The target was the F0F1 ATP synthase subunit epsilon from Spiroplasma.

Target sequence: MSGLRLKIITPNGIYLDKEVEYVNTQTVAGDMTIYSRHASIVSTLKIGVVKYATDKGIQYVHVHRGLLRVNQNQVLILSQWLYLVDEKGKKTGEKF

Starting antibody Fv, numbered sequentially along each chain: VH: EVQLVESGGGLVQPGGSLRLSCAASGFTISEYFMSWVRQAPGKGLEWVSLILLGGETNYADSVKGRFIISRDNSKNTLYLQMNSLRAEDTAVYYCARAETLVKMDVWGQGTTVTVSS VL: DIQLTQSPSFLSASVGDRVTITCRASQGIGTRLAWYQQKPGKAPKLLIYGADSLESGVPSRFSGSGSGTEFKLTISSLQPEDFATYYCQQGDFSFTLTFGQGTRLEIK

The predicted pose of the binder on its target:
């Protein structure tokens, strides 16, 4: 069973390229949770939090003005910049 | 202060039905995977069912078509509806929160189901 | 489904011993493996997640290792409170979970 691959890119480079259990995002078309074998979509992300889980736990990333593409078990997020946050939305990492 | 408390176990006859409840506190259940895991007397742990963030469900083959996992987000409560019960369903049933598919980090105390004539 | 086979099924050891429990998967699972401890009459307790990460509050004498098809739980210096049954568990991307059959660890 092929897993889901999440790649997050900003102008500073590749922030993340990992196998994940899901990606939860907020798009202008609605909130969604993406698992493996999700249908292909392209959408604009709202400014907000992207949540994903690896086998090591849940991570939260605040993204700013981004694009989402899902195709063939790959999730690509392009964002102008981002920073890590905790589950309450509090910044925990530097801007990337 | 994260806690899970199961209830609803008891004695039922074969072919009967029972609904288990799992009340969660200290976290929002729709933000995590939630699972039922059972343990027959003197036996090992057996996964029963999983509910995903968006409400999607999956089941062990041994219970498919007979058990239904569900949740009520307004009550922060997970349920397991058990129908067509059999003797082999006799077990302690645990509710568990899973942060990931390999991190069931919070467990309830279990509720006992006995299926016997 | 993915099968997990633990070895040994039963282990007798003395306080202070180093013990190792092995879990084998019927197919490659990357690092998608957890270890749990269960004492009689109690719910399971998470020890190790993602093959090698220690859960908060778990003593550092517990460690996990492995990837692919073979995984190990190690207790570096056995304590009286470690006598319990230990389970490995996997989760795959079809959202099916599986436990190993368990390893009962007793005091010699």
């Amino acid at each position: 069973m092929s897993g889901l691959r999440l790649k997050i890119i900003t102008p500073n480079g590749i922030y993340l390229d990992k196998e994940v259990e899901y990606v939860n995002t907020q798009t202008v078309a609605g909130d969604m949770t993406i698992y493996s074998r999700h249908a292909s979509i392209v959408s604009t992300l709202k400014i907000g939090v992207v949540k994903y889980a690896t086998d090591k736990g849940i991570q939260y990333v605040h993204v700013h003005r981004g694009l989402l593409r899902v195709n063939q078990n790959q999730v690509l997020i392009l964002s102008q910049w981002l920073y890590l946050v905790d589950e309450k939305g509090k910044k925990t990492g530097e801007k990337f | 202060e994260v806690q899970l408390v199961e209830s609803g176990g008891g004695l039922v006859q074969p072919g009967g039905s029972l609904r288990l409840s799992c009340a969660a506190s200290g976290f929002t259940i729709s933000e995590y995977f939630m699972s039922w895991v059972r343990q027959a007397p003197g036996k090992g742990l057996e996964w029963v069912s999983l509910i995903l963030l968006g409400g999607e469900t999956n089941y062990a083959d041994s219970v498919k078509g007979r058990f239904i996992i569900s949740r009520d987000n307004s009550k922060n409560t997970l349920y397991l509806q058990m129908n067509s019960l059999r003797a082999e369903d006799t077990a302690v049933y645990y509710c568990a929160r899973a942060e990931t598919l390999v991190k069931m980090d919070v467990w309830g105390q279990g509720t006992t189901v006995t299926v016997s004539s | 489904d993915i099968q997990l086979t633990q070895s040994p099924s039963f282990l007798s050891a003395s306080v202070g011993d180093r013990v190792t429990i092995t879990c084998r998967a019927s197919q490659g699972i990357g690092t998608r493996l957890a270890w749990y401890q269960q004492k009689p009459g109690k719910a399971p307790k998470l020890l190790i997640y993602g093959a090698d990460s220690l859960e908060s509050g778990v003593p550092s004498r517990f460690s996990g290792s492995g990837s692919g098809t073979e995984f190990k739980l190690t207790i570096s210096s056995l304590q009286p409170e470690d006598f319990a049954t230990y389970y490995c568990q996997q989760g795959d991307f079809s959202f099916t979970l599986t436990f190993g059959q368990g390893t009962r660890l007793e005091i010699k």

None of these antibodies was made or assayed, so every structure and every effect on binding is a prediction.

The first variant changed heavy-chain Gly54 to Pro in CDR-H2, and the modelled interface deteriorated sharply. The glycine had only brushed target Tyr35, and with proline the complex had no reliable pose. Proline restricts the backbone, which may have been awkward in this setting, but such a faint contact did not explain the loss. The starting design remained the reference.

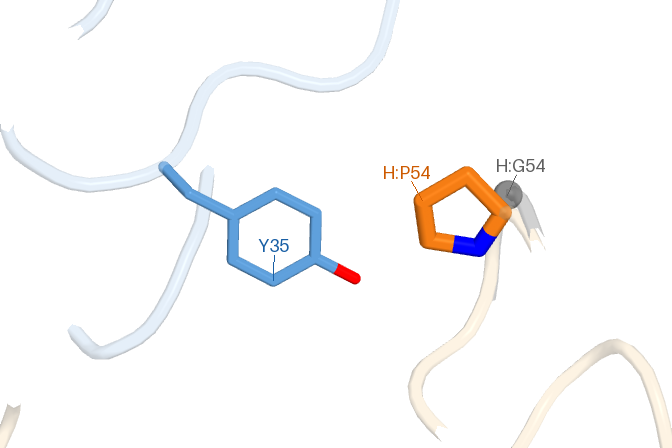
Heavy-chain Gly54 to Pro beside target Tyr35, with the old side chain in gray, the new one in orange and target residues in blue. In every panel, a dashed line is a polar contact in that particular model; only those that persist from model to model count as bonds in the text.

Next came light-chain Thr31 to Val, Arg32 to Tyr, Gly50 to Asp and Asp52 to Gln, a set expected to hurt badly. In the reference, Thr31 hydrogen-bonded to target Asp55 and Arg32 formed a salt bridge with target Glu19. Target Lys56 was held by the Gly50 backbone and a salt bridge from Asp52. The variant could not be placed with confidence. Removing a hydroxyl and the complementary charges was a plausible cause, though no single mutation could be blamed.

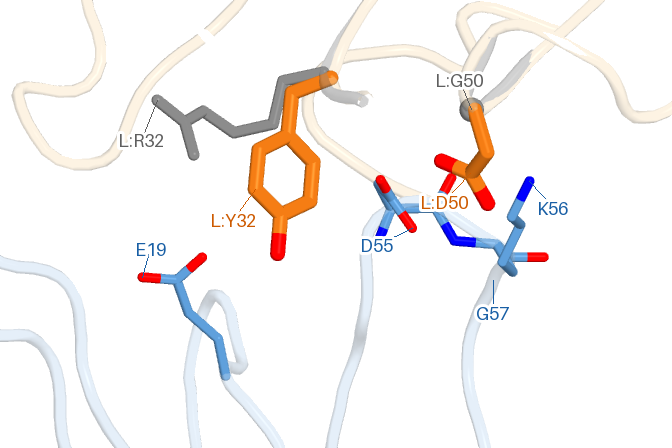
Light-chain Arg32 to Tyr and Gly50 to Asp, overlaid on the reference pose near target Glu19, Asp55, Lys56 and Gly57.

Heavy-chain Tyr32 to Phe, Leu101 to Glu and Lys103 to Asp, together with light-chain Phe95 to Tyr, left the modelled interface far poorer. Tyr32 had rested on target Ile58 and Phe95 on target Tyr35, while Lys103 grazed target Lys56. Leu101 had lain against target Glu21 and hydrogen-bonded to it through the backbone. A glutamate there might have been repelled by Glu21, but no dependable pose emerged to check this.

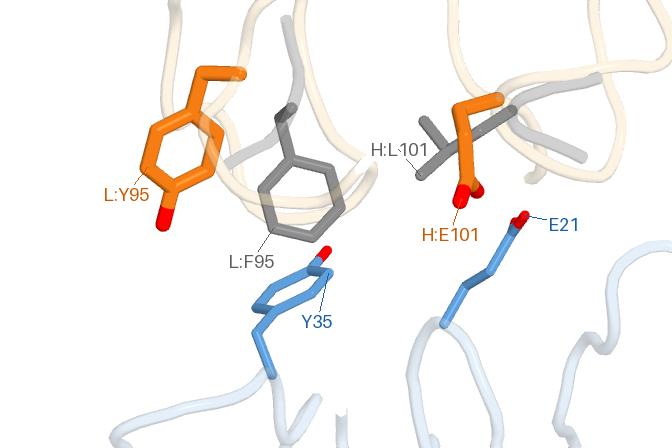
Light-chain Phe95 to Tyr and heavy-chain Leu101 to Glu, superimposed on the reference pose with target Glu21 and Tyr35.

Combining heavy-chain Glu31 to Pro with light-chain Tyr49 to Asn, Asp52 to Asn and Ser53 to Lys was expected to hurt severely. The Glu31 backbone had hydrogen-bonded to target Lys51. The light-chain residues had all met target Lys56: framework Tyr49 by packing, Asp52 by a salt bridge and Ser53 by a hydrogen bond. The variant's pose was uncertain. It had lost a ring and an acid around that lysine and added a positive charge, which probably made the site less welcoming.

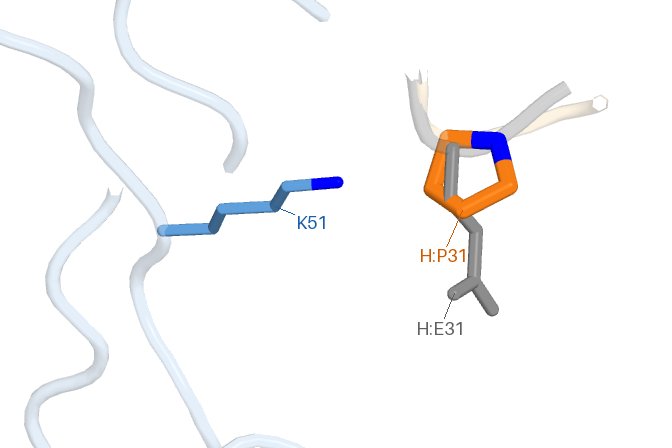
Heavy-chain Glu31 to Pro near target Lys51, laid onto the reference pose.

With heavy-chain Leu53 to Ile and Leu101 to Lys, plus light-chain Ser94 to Phe and Phe95 to Tyr, the modelled interface deteriorated greatly. Leu53 had leaned on target Tyr22 and made a backbone hydrogen bond to target Tyr35, and Ser94 had only skimmed target Met1. No trustworthy pose remained. Both charges had now fared badly at position 101, beside target Glu21, but each came with Phe95 to Tyr and other mutations, so the cause stayed open.

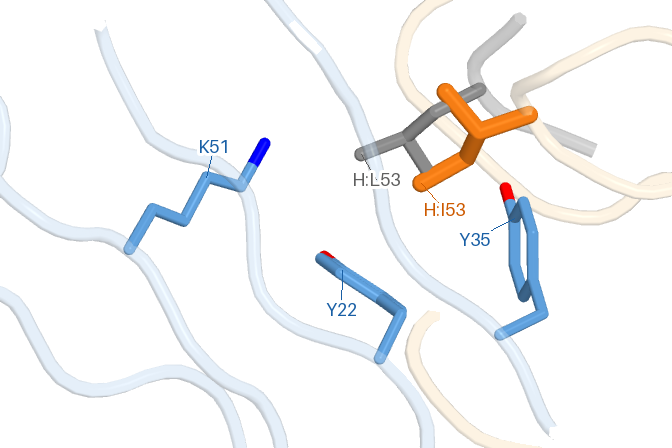
Heavy-chain Leu53 to Ile among target Tyr22, Tyr35 and Lys51.

The following variant carried heavy-chain Gly54 to Pro, Glu56 to Gln, Thr100 to Ser and Lys103 to Arg, and the modelled interface improved. In CDR-H3, Thr100 had packed against target Thr54, Asp55 and Gly57, whereas Ser100 kept the Asp55 contact and hydrogen-bonded to its backbone. Arg103 bonded to the backbone of target Lys56, which the lysine had hardly reached. In CDR-H2, Pro54 lightly touched target Thr33, and Gln56 stayed as marginal to target Tyr35 as the glutamate had been. Heavy-chain Phe33 also gained packing on Tyr35.

The new bonds to the target loop's backbone were a likely source of the gain, although the mutations were not separated. Pro54 had been very costly alone, so its effect evidently depended on the accompanying changes. This variant became the reference, with all four mutations carried forward.

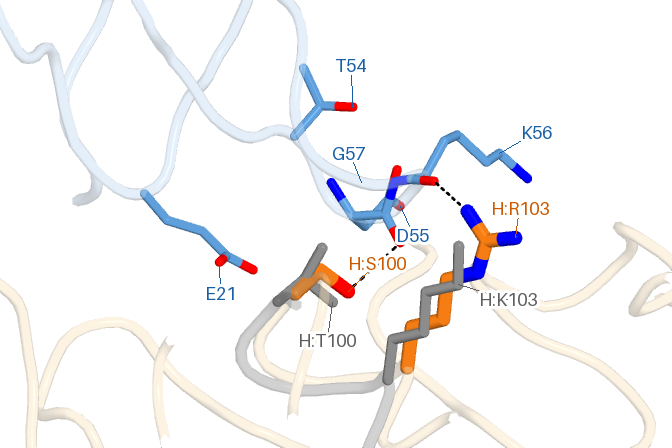
Heavy-chain Thr100 to Ser and Lys103 to Arg with target Glu21, Thr54, Asp55, Lys56 and Gly57.

On its own, light-chain Gly50 to Ile was expected to hurt a great deal. This CDR-L2 glycine had hydrogen-bonded through its backbone to target Lys56, and the isoleucine variant had no convincing pose. Glycine presumably let the target loop come close, leaving little room for a branched side chain.

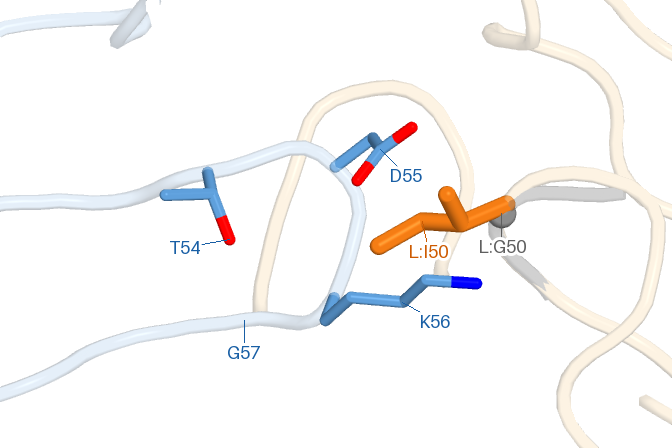
Light-chain Gly50 to Ile, overlaid on the reference pose beside target Thr54, Asp55, Lys56 and Gly57.

Changing heavy-chain Glu99 to Leu improved the modelled interface. The glutamate had hydrogen-bonded to the backbone of target Ile58, while the leucine made only light contact with target Ala53, Gly57 and Ile58. These neighbours are largely nonpolar, so the cost of stripping water from a carboxylate may have outweighed its hydrogen bond. Leu99 joined the reference.

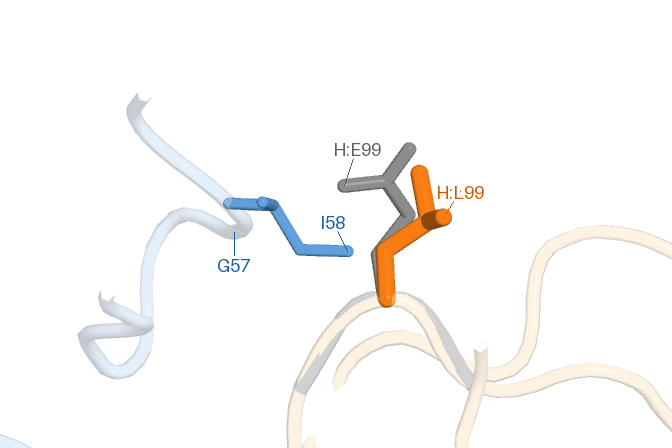
Heavy-chain Glu99 to Leu next to target Gly57 and Ile58.

At the adjacent position, heavy-chain Ala98 to Leu was expected to help. Neither residue touched the target consistently, so the contacts offered no explanation. The larger side chain may have supported the CDR-H3 loop from within the antibody. This mutation was carried forward too.

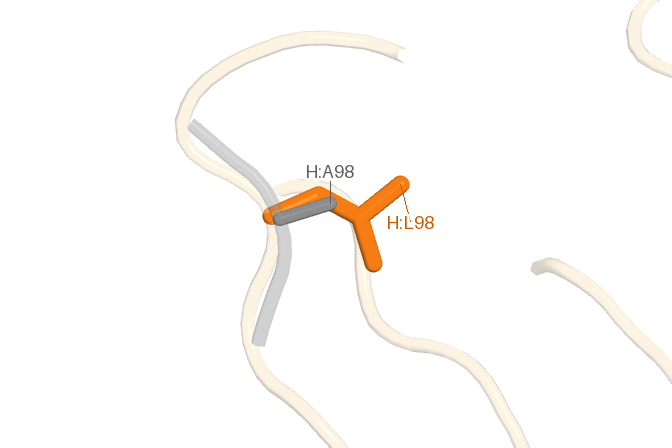
Heavy-chain Ala98 to Leu, with no target residue near enough to be drawn.

The modelled interface deteriorated when heavy-chain Leu53 to Gln was introduced. Glutamine kept the backbone bond to target Tyr35 and replaced the packing on target Tyr22 with hydrogen bonds to Tyr22 and target Lys51. Polar groups can already bond with water, so the new bonds may not have repaid the loss of a hydrophobic side chain. Leu53 stayed in the reference.

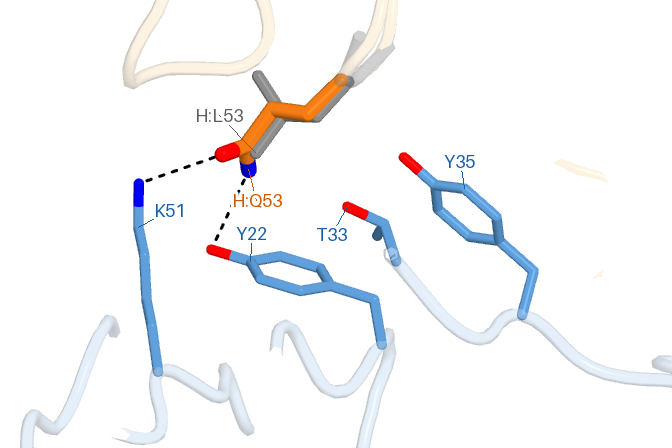
Heavy-chain Leu53 to Gln with target Tyr22, Thr33, Tyr35 and Lys51.

Heavy-chain Leu53 to Ile, this time alone, left the modelled interface about as good as before. Isoleucine retained the backbone bond to target Tyr35 but no longer packed on target Tyr22. That particular contact therefore seemed dispensable when a similarly sized hydrophobic residue filled the position. The reference was unchanged.

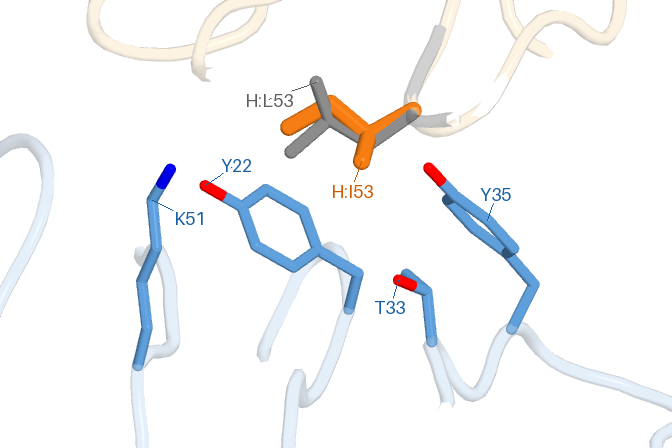
Heavy-chain Leu53 to Ile, shown against target Tyr22, Thr33, Tyr35 and Lys51.

A variant with heavy-chain Leu52 to Asp, Ser100 to Leu and Leu101 to Ile, along with light-chain Phe95 to Leu, was expected to hurt heavily. Leu52 and Phe95 had both packed on target Tyr35, Ser100 had bonded to the backbone of target Asp55, and Leu101 had met target Glu21. The complex no longer had a credible pose. A charge beside the tyrosine ring, a lost aromatic partner and a lost hydroxyl could each have contributed.

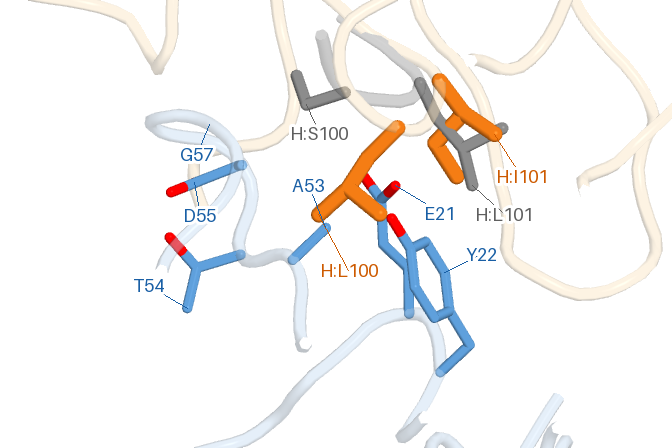
Heavy-chain Ser100 to Leu and Leu101 to Ile, laid onto the reference pose with target Glu21, Tyr22, Ala53, Thr54, Asp55 and Gly57.

After heavy-chain Glu31 to Leu and light-chain Gly50 to Val, Asp92 to Tyr and Phe93 to Ile, the modelled interface deteriorated markedly. Leu31 kept the backbone bond to target Lys51 but lacked the salt bridge that Glu31 made in the current reference. Ile93 still touched target Ser2 and Gly3, yet lost the phenylalanine's packing on target Glu19 and Glu21. Position 92 made no lasting contact either way.

Val50 pressed against target Asp55 and Lys56 in place of the glycine's backbone bond. Meanwhile, light-chain Thr31 lost its bond to Asp55, and light-chain Asp52 and Ser53 both lost hold of Lys56. This fitted the idea that bulk at position 50 displaced the target loop, although the other mutations may have shared the blame.

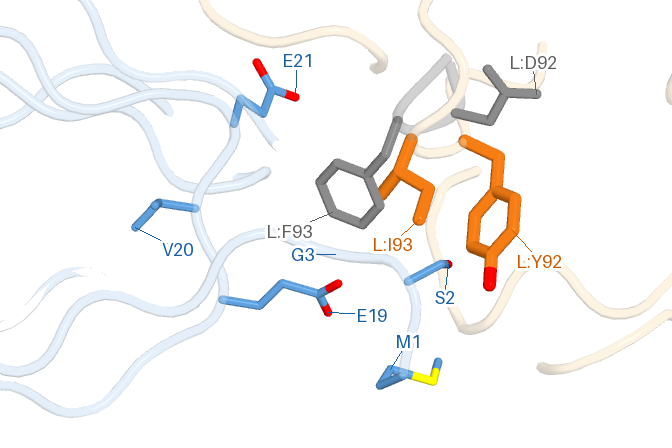
Light-chain Phe93 to Ile and Asp92 to Tyr near target Met1, Ser2, Gly3, Glu19, Val20 and Glu21.

Trimming heavy-chain Leu53 to Ala was expected to hurt greatly. Alanine lost both the packing on target Tyr22 and the backbone bond to target Tyr35, while heavy-chain Pro54 settled against target Thr33 and Tyr35 without making up the difference. Since isoleucine and glutamine had preserved the backbone bond, a sizeable side chain probably helped to position the loop.

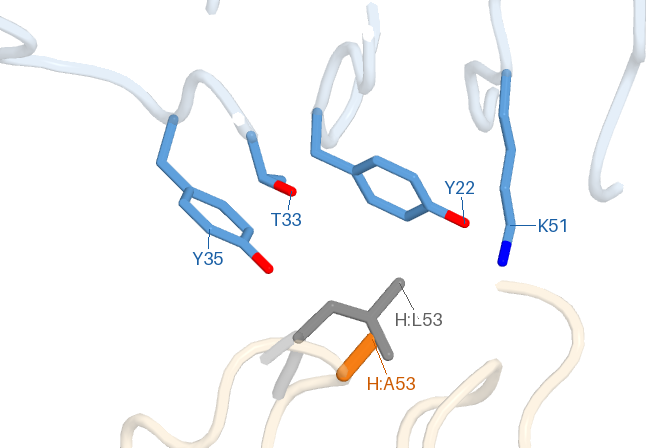
Heavy-chain Leu53 to Ala with target Tyr22, Thr33, Tyr35 and Lys51.

Light-chain Thr31 to Arg made the modelled interface worse. The threonine in CDR-L1 had hydrogen-bonded to target Asp55. Arginine might have seemed a natural partner for that acid, but it lost the bond and lay near target Lys56, where the like charges probably repelled each other. The reference kept Thr31.

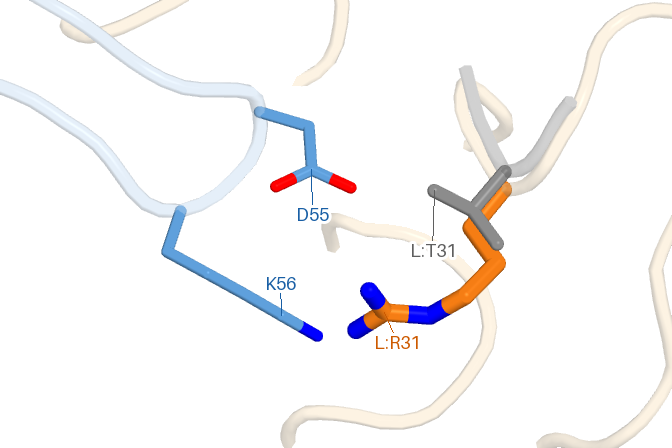
Light-chain Thr31 to Arg beside target Asp55 and Lys56.

The best design overall carried heavy-chain Gly54 to Pro, Glu56 to Gln, Ala98 to Leu, Glu99 to Leu, Thr100 to Ser and Lys103 to Arg, with the light chain unchanged. Its modelled interface was confidently placed and far better than the starting one.

Final sequence: VH: EVQLVESGGGLVQPGGSLRLSCAASGFTISEYFMSWVRQAPGKGLEWVSLILLPGQTNYADSVKGRFIISRDNSKNTLYLQMNSLRAEDTAVYYCARLLSLVRMDVWGQGTTVTVSS VL: DIQLTQSPSFLSASVGDRVTITCRASQGIGTRLAWYQQKPGKAPKLLIYGADSLESGVPSRFSGSGSGTEFKLTISSLQPEDFATYYCQQGDFSFTLTFGQGTRLEIK

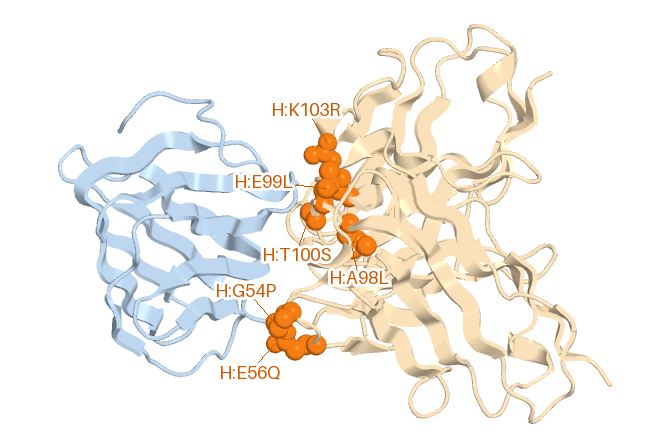
The final complex, with the target in pale blue, the antibody in pale orange and side chains that differ from the start as orange spheres.

Overall, the predictions favored a close, polar fit around target Asp55 and Lys56. On the light chain, that meant Gly50 with no side chain, a hydroxyl at Thr31, and aromatic Tyr49, acidic Asp52 and polar Ser53 around the lysine. Heavy-chain Ser100 and Arg103 bonded to the same loop's backbone, though they were only tried as part of a group. Leucine was preferred at heavy-chain 99, near target Ile58, and at 98, away from direct contact.

Around target Tyr22 and Tyr35, the models favored leucine or isoleucine at heavy-chain 53, alongside heavy-chain Phe33 and Leu52 and light-chain Phe95. The best design also kept heavy-chain Leu101 and light-chain Phe93 against target Glu21, light-chain Arg32 paired with target Glu19, and heavy-chain Glu31 paired with target Lys51, but none of these was varied alone. The clearest things to avoid, according to the predictions, were bulk at light-chain 50, arginine at light-chain 31, a small or polar residue at heavy-chain 53, and heavy-chain Pro54 without its accompanying mutations.